# An antibody Fv against the fibronectin type-III domain of EphA4

How does an antibody grip a surface of small polar side chains, exposed backbone and scattered hydrophobic groups, when every polar group it covers must give up water? This is the problem posed by a site on the fibronectin type-III domain of human ephrin type-A receptor 4 (EphA4). All structures here are computed, and each outcome comes from comparing predicted interfaces, with nothing measured.

Target: PPSAPLNLISNVNETSVNLEWSSPQNTGGRQDISYNVVCKKCGAGDPSKCRPCGSGVHYTPQQNGLKTTKVSITDLLAHTNYTFEIWAVNGVSKYNPNPDQSVSVTVTTNQA

Starting design: VH: QVQLVQSGAEVKKPGASVKVSCKAFGYTFTGHFLHWVRQAPGQGLEWVGWINPESGSTNYAQKFQGRVTMTRDTSISTAYMELSRLRSDDTAVYYCARLEGTTTNHQYSDYWGQGTMVTVSS VL: DIQMTQSPSSVSASVGDRVTIACRASQSVNTYLNWYQQRPGKAPQLLIYAASTLQSGVPSRFSGSGSGTDFTLTINSLQPEDFATYYCQQTANSRFTFGGGTKLEIK

Computed backbone of the complex, before any changes:
Amino acid sequence: PPSAPLNLISNVNETSVNLEWSSPQNTGGRQDISYNVVCKKCGAGDPSKCRPCGSGVHYTPQQNGLKTTKVSITDLLAHTNYTFEIWAVNGVSKYNPNPDQSVSVTVTTNQA
Amino acid sequence: QVQLVQSGAEVKKPGASVKVSCKAFGYTFTGHFLHWVRQAPGQGLEWVGWINPESGSTNYAQKFQGRVTMTRDTSISTAYMELSRLRSDDTAVYYCARLEGTTTNHQYSDYWGQGTMVTVSS
Amino acid sequence: DIQMTQSPSSVSASVGDRVTIACRASQSVNTYLNWYQQRPGKAPQLLIYAASTLQSGVPSRFSGSGSGTDFTLTINSLQPEDFATYYCQQTANSRFTFGGGTKLEIK
Repeated sequence: PPSAPLNLISNVNETSVNLEWSSPQNTGGRQDISYNVVCKKCGAGDPSKCRPCGSGVHYTPQQNGLKTTKVSITDLLAHTNYTFEIWAVNGVSKYNPNPDQSVSVTVTTNQA
Repeated sequence: QVQLVQSGAEVKKPGASVKVSCKAFGYTFTGHFLHWVRQAPGQGLEWVGWINPESGSTNYAQKFQGRVTMTRDTSISTAYMELSRLRSDDTAVYYCARLEGTTTNHQYSDYWGQGTMVTVSS
Repeated sequence: DIQMTQSPSSVSASVGDRVTIACRASQSVNTYLNWYQQRPGKAPQLLIYAASTLQSGVPSRFSGSGSGTDFTLTINSLQPEDFATYYCQQTANSRFTFGGGTKLEIK
């Protein structure tokens, strides 16, 4: 399986976040690397209590199967804590994901 | 054995441009962002911007927007920072540094170049 | 941009003293906060990342604490090599920023 993406940079706005990262250093010996984005809302002060962000959140170009190292995430709530995970997967590892394949960042969207 | 080696000192007139290089050794160049930090004599550290060597994407501190351009040449594992329309308060040591990170995206600069002194004087 | 304020700007201390340096962010940076040491004429060196995690090879007399907006670097039992300038840095967003620095001088 691929190693985690590196250097996840977030550009945070009121209701959107742009993410960019570096490709994994270890591709798992394959060239079919893609990325899946996981969005979580976590309770204030309690990172163990997270729930999925829901279907109202939009991803450009897409949430899963990304071939590039950028994504724009929109229709977020303002002034809200979010945790984003970027998972590097290949044709084999997408069925057996390993936590060491991801990088995460926690942000608070700006106040409108 | 990670090492960042920068180009030599420069003396420039106001209004000129300077281009500082940073050559990377001992790691996969495109696997880490690089950033540039400057320090005027007797002053603190000032972040200038970062570059993603894989894509060429950049982000600059607001005060440098329009005057700084960061580029790279992946074939020789070298990053560049060019600062235009120089003024005397651009006199500083300019450092390149590698960004490392954890799986929780705690990023830090574990390796720094030796610094490049740029002197802007009339 | 997130403003990082260090205090004090300088401090005089003796070998063996305990020194505390503060860093305050203008908005929450969670634990995305680093501390660097810089000796005169040298590039900065990483001491602490993630607010409290010591970089490999850094002596245990250094410690970091805090989250959100208020952070502290503590140096216990100062040694001669600790007289340097210390900088905090946030990496919580796409534009990193440094504090103004704290110069630690021998008394």

Numbering runs sequentially along each chain, without an antibody numbering scheme. Binder residues carry VH or VL, and all others are the target's. Each candidate is built on and compared with the current lead, initially the starting design.

## The VH loops and VL CDR3

What follows from VH G31F with VH T103V, where the glycine grazes target L6, N7, S22 and Q25 and the threonine pairs backbones with target S104? Predicted binding is about the same, and neither is kept. VH F31 rests against target L6 and Q25 and its backbone bonds to N7, while VH V103 keeps the pairing. Other hydrogen bonds to N7 and Q25 disappear, perhaps cancelling the gains.

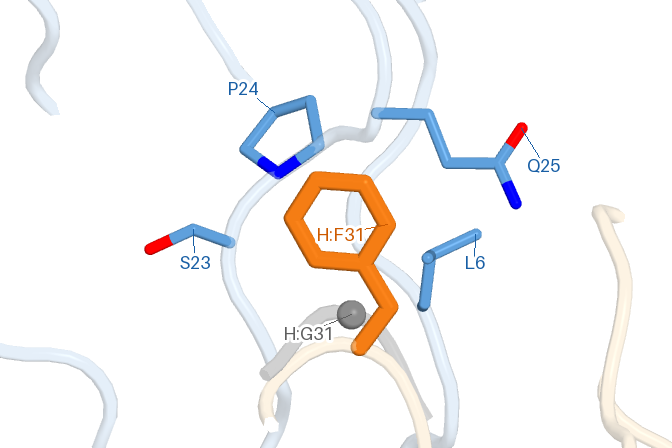
VH G31F, with the old residue gray, the new one orange, and target L6, S23, P24 and Q25 blue. Only one of the repeated predictions is pictured each time, with dashes for its possible hydrogen bonds; some don't hold up in repeat predictions, and the text doesn't count them.

VH N105 hydrogen-bonds to the backbone of target L8 and S104 and lies against L8, V103 and V105, while VL F96 touches target I9. How does VH N105I with VL F96L fare? It comes out far behind in the prediction, with no reliable placement. Isoleucine cannot make the side-chain bond and leucine offers less surface, so either could be responsible.

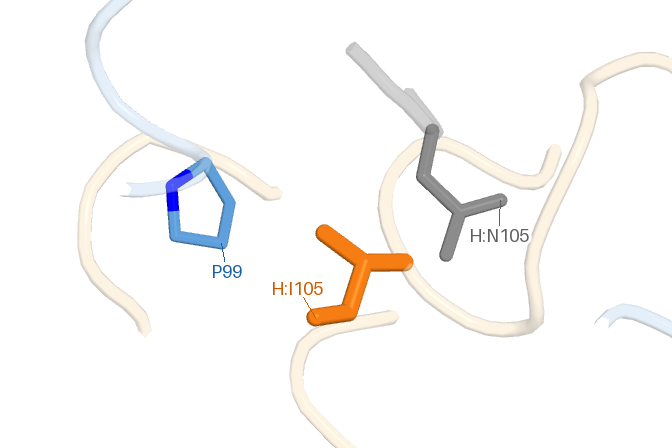
VH N105I near target P99, with the old binder overlaid on the new pose.

What about VH N105K with VH T104Y, which replaces a threonine that only brushes target S104? Predicted binding is much weaker, and the docking is uncertain. A long, charged lysine may fit poorly among the target's hydrophobic residues, though the tyrosine could also contribute.

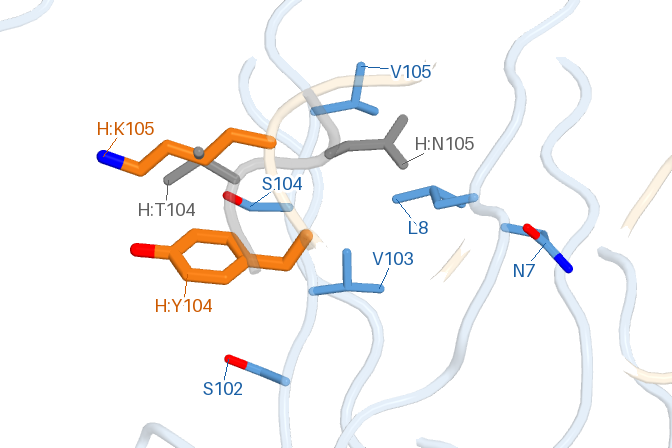
VH N105K and VH T104Y beside target N7, L8 and S102 to V105.

VH Q107 rests against target N7 and hydrogen-bonds to it. What happens with VH Q107T plus VH T104Q, next to target S104? By the model, this candidate is far less likely to bind, and its contacts cannot be trusted. Threonine's short, branched side chain may miss N7, but its effect is not isolated.

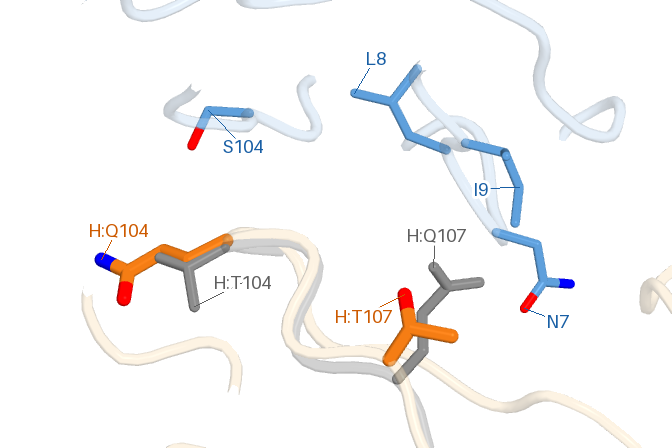
VH Q107T and VH T104Q with target N7, L8, I9 and S104.

VL S94 pairs backbones with target S10 and touches N11. What if VL S94T accompanies VH N105Y, at the asparagine bonded to target L8? The pair falls far behind in the prediction and finds no settled position. The tyrosine may crowd the target's strands, although a cost from the threonine remains possible.

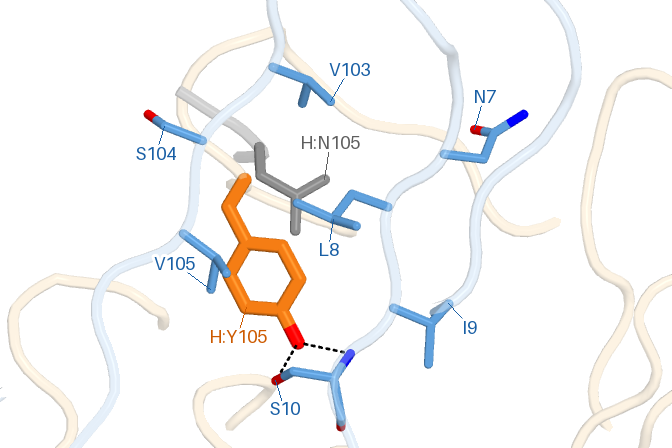
VH N105Y with target N7 to S10 and V103 to V105.

VH W50 covers target I9, and VH N52 hydrogen-bonds to target E20. How do VH W50Y and VH N52I compare? Predicted binding is far weaker, with no dependable structure. A smaller ring and the removal of a donor to the carboxylate are both plausible causes.

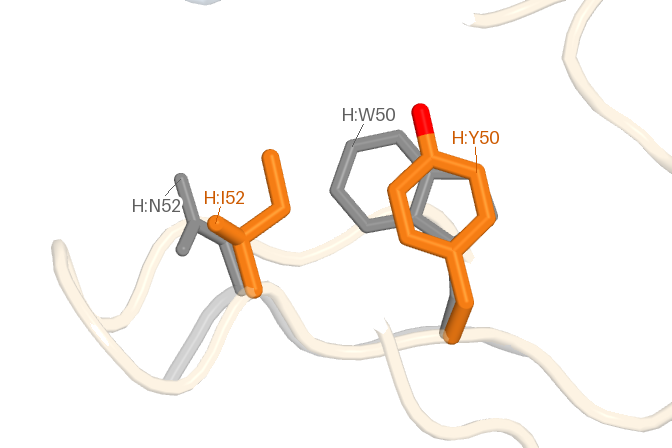
VH N52I and VH W50Y, with the old binder overlaid on the new pose and no target residue drawn.

Does VH T103I alone matter, given that the threonine bonds to target S104 through its backbone? The candidate comes out behind in the prediction. The pairing survives and VL gains contacts with target T106, but VH bonds to target Q25 and E20 are lost. The larger side chain may shift how the whole Fv sits.

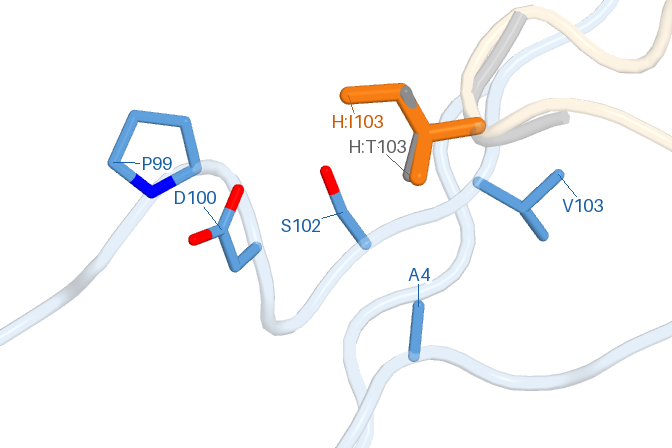
VH T103I among target A4, P99, D100, S102 and V103.

VH S57 hydrogen-bonds to target E20 and K70. What does VH S57Y do? The model makes binding less likely and leaves the orientation in doubt. A rigid ring probably cannot put its hydroxyl where serine's meets the charged pair.

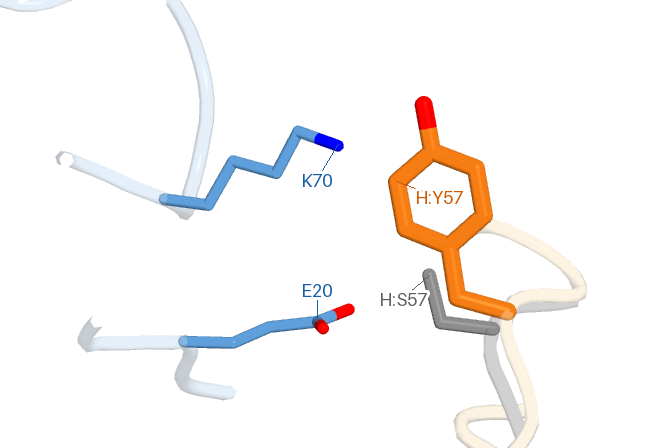
VH S57Y beside target E20 and K70.

## VH CDR3 and the two CDR1 loops

VH Q107 bonds to target N7, and VL Y32 to the backbone of target T106. What comes of VH Q107N with VL Y32N? Predicted binding is stronger, and this becomes the current lead. VH N107 still bonds to N7, while VL N32 makes no lasting contact. The VH CDR1 backbone gains bonds to target S22, S23 and Q25 as VH E54 releases S23. The shorter amide may let VH settle differently, though this pair cannot assign credit.

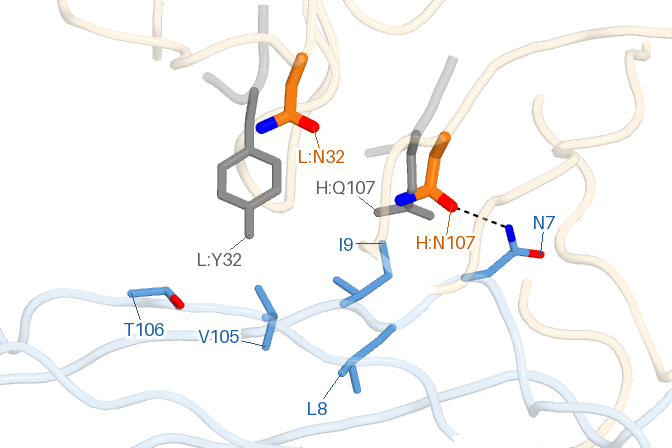
VH Q107N and VL Y32N with target N7, L8, I9, V105 and T106.

VH T102 only skims target L6 and V103. What is the effect of VH T102V, which swaps a hydroxyl for a methyl? Binding is far less likely by the model, which cannot place the Fv reliably. The contacts do not explain this, though the hydroxyl might help shape the loop.

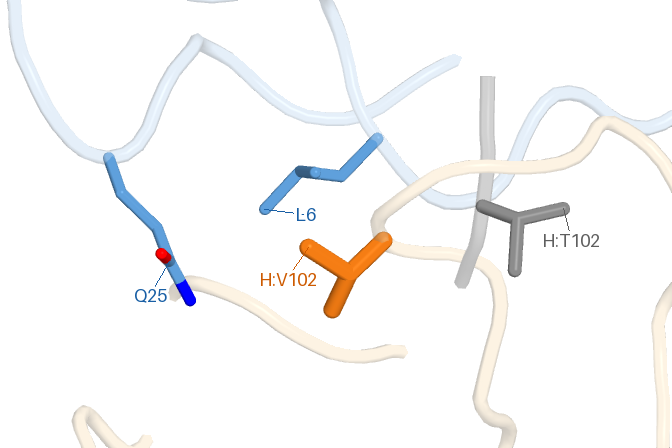
VH T102V near target L6 and Q25.

And if VH T102V comes with VH T103V, at the backbone partner of target S104? This candidate also lands far behind in the prediction, without a clear binding mode. VH T102V alone does likewise, so it is the probable cause.

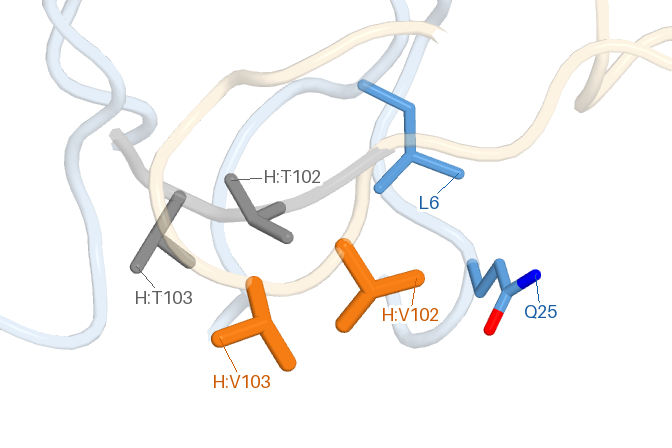
VH T103V and VH T102V with target L6 and Q25, the old binder overlaid on the new pose.

VH H32 touches and hydrogen-bonds to target Q25, while VH G101 grazes target L6 and N7. Where do VH H32Q and VH G101Y leave the design? Predicted binding is much weaker, and the complex is ill-defined. The loop may need glycine's flexibility, or glutamine may be a poor stand-in for the histidine ring.

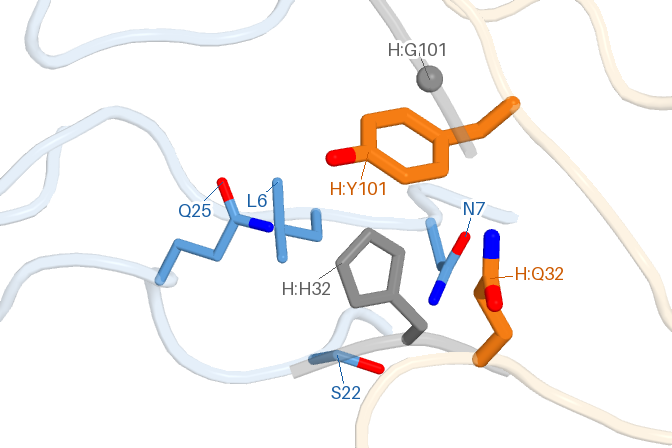
VH H32Q and VH G101Y with target L6, N7, S22 and Q25.

In the current lead, VH N105 bonds to the backbone of target L8 and touches L8 and V103. How does VH N105G fare with VH T103V, opposite target S104? The pair comes out slightly ahead in the prediction and is carried forward. Both new residues pair backbones with S104, and VH N107 takes over the bond to L8. VH E54 regains target S23, while the added VH CDR1 backbone bonds go. Glycine may make room for VH N107, but neither substitution is tested alone.

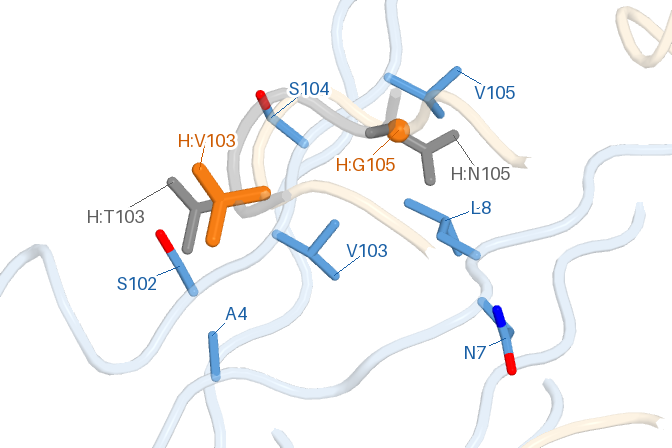
VH N105G and VH T103V with target A4, N7, L8 and S102 to V105.

VL N32 has no stable partner on the target. What does reverting it, VL N32Y, do? Binding is more likely by the model, and the tyrosine joins the current lead. It lies against target V105 and bonds to the backbone of T106, apparently spanning a gap that asparagine cannot. VL N93 also gains a bond to the backbone of target V12. This suggests that VH Q107N drove the earlier paired gain.

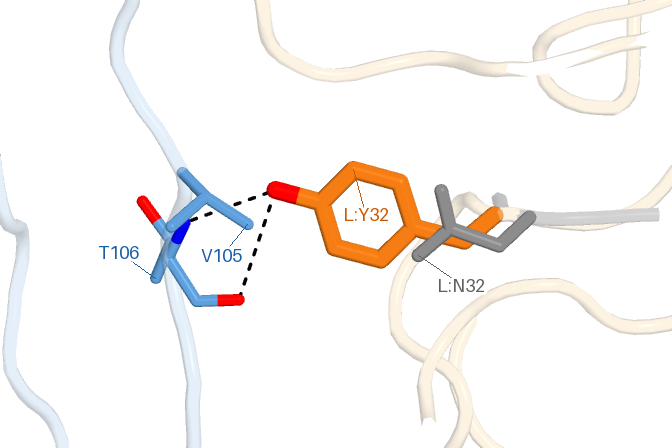
VL N32Y beside target V105 and T106.

## Around target N7, S10 and E20

VH N107 bonds to both target N7 and L8, and the backbone of VL A92 bonds to target S10. What results from VH N107G with VL A92L? Predicted binding is far weaker. VL L92 keeps its bond and reaches target V107, but VH G107 holds nothing steadily, VH F33 loses target N7 and VH H32 its bond to Q25. The missing amide seems the likelier cause.

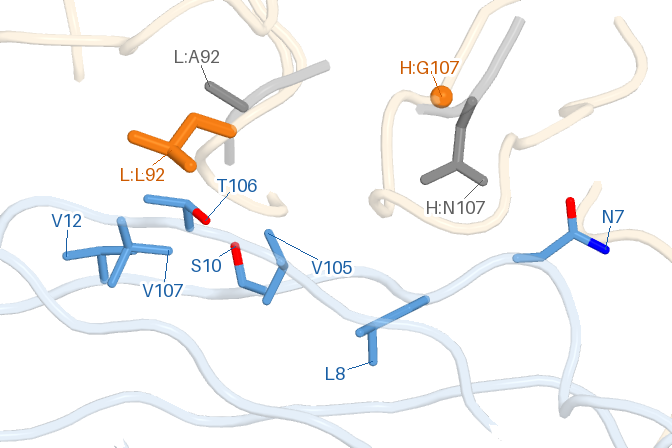
VL A92L and VH N107G with target residues including N7, L8, S10 and V107.

VH N52 bonds to target E20, and VH G105 to the backbone of target S104. How does the model treat VH N52K with VH G105F? It puts the candidate far behind, with no trustworthy arrangement. Lysine could in principle pair with E20, but it may be too long here, or the phenyl ring may obstruct the backbone pairing.

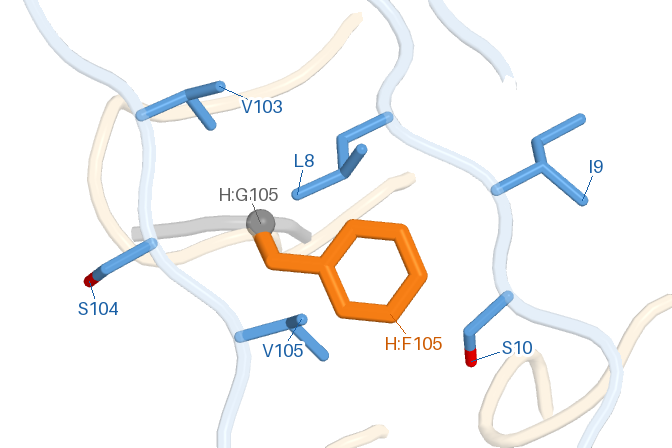
VH G105F with target L8 to S10 and V103 to V105.

VH H32 bonds to target Q25, while VH F33 spreads over target N7, I9, E20, W21 and S22 and bonds to N7 through its backbone. What do VH H32E and VH F33L bring? The model finds binding much less likely. VH E32 merely brushes N7, VH L33 covers only N7 and I9, and VH N52 loses its bond to E20. Both the smaller hydrophobic surface and the lost Q25 bond probably matter.

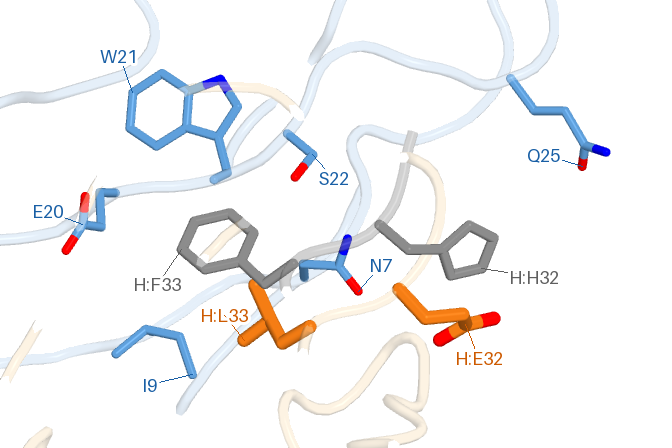
VH F33L and VH H32E with target N7, I9, E20, W21, S22 and Q25.

VH S57 hydrogen-bonds to target E20. What changes with VH S57R? The prediction is essentially level, and the current lead stays. Arginine forms a salt bridge with E20 and bonds to target T69, but it also presses close to target K70. Repulsion between these positive charges may offset the new bonds.

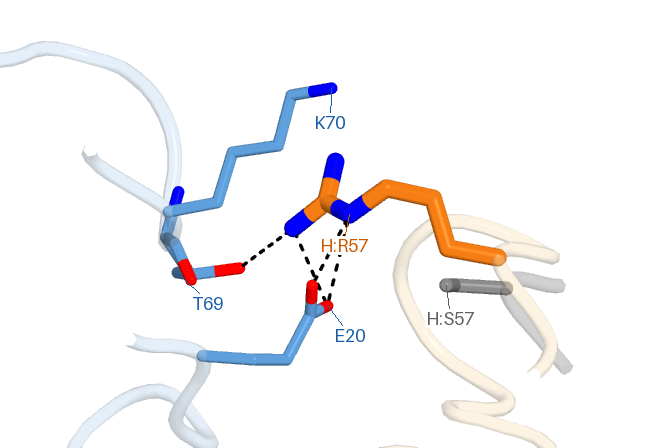
VH S57R with target E20, T69 and K70.

## The whole interface

The best design carries VH T103V, VH N105G and VH Q107N, with VL Y32 as at the start. It comes out far ahead of the starting design in the prediction, and its interface is modelled with confidence.

Final design: VH: QVQLVQSGAEVKKPGASVKVSCKAFGYTFTGHFLHWVRQAPGQGLEWVGWINPESGSTNYAQKFQGRVTMTRDTSISTAYMELSRLRSDDTAVYYCARLEGTVTGHNYSDYWGQGTMVTVSS VL: DIQMTQSPSSVSASVGDRVTIACRASQSVNTYLNWYQQRPGKAPQLLIYAASTLQSGVPSRFSGSGSGTDFTLTINSLQPEDFATYYCQQTANSRFTFGGGTKLEIK

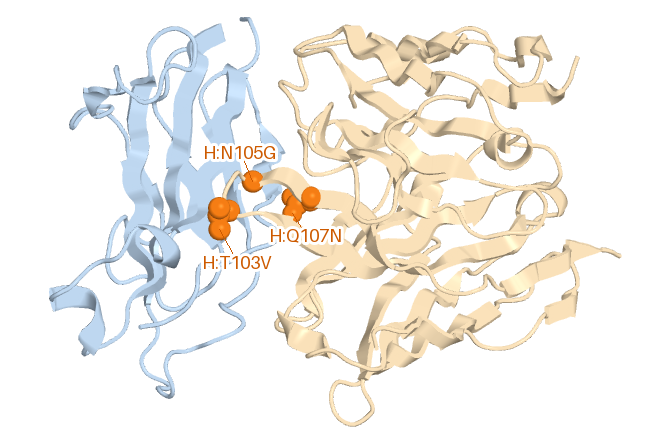
The final complex, with the target pale blue, the binder pale orange and the side chains that differ from the start as orange spheres.

The predictions favor a binder that hydrogen-bonds to this target's exposed backbone. In VH CDR3, that means compact VH V103 and VH G105 pairing with target S104, and a short amide, VH N107, bridging target N7 and L8. Aromatic rings supply the packing: VL Y32 on target V105, with a bond to T106, and VH F33, VH W50 and VL F96 around target I9. Small polar VH N52 and VH S57 serve target E20, while VH H32 and VH E54 meet target Q25 and S23.

Single substitutions argue against valine at VH 102, isoleucine at VH 103, tyrosine at VH 57 and asparagine at VL 32. Paired ones argue, less directly, against bulky residues at VH 105 and loss of the amide at VH 107 or VH 52. Added contacts bring no predicted gain where they come with lost hydrogen bonds or a positive charge beside target K70.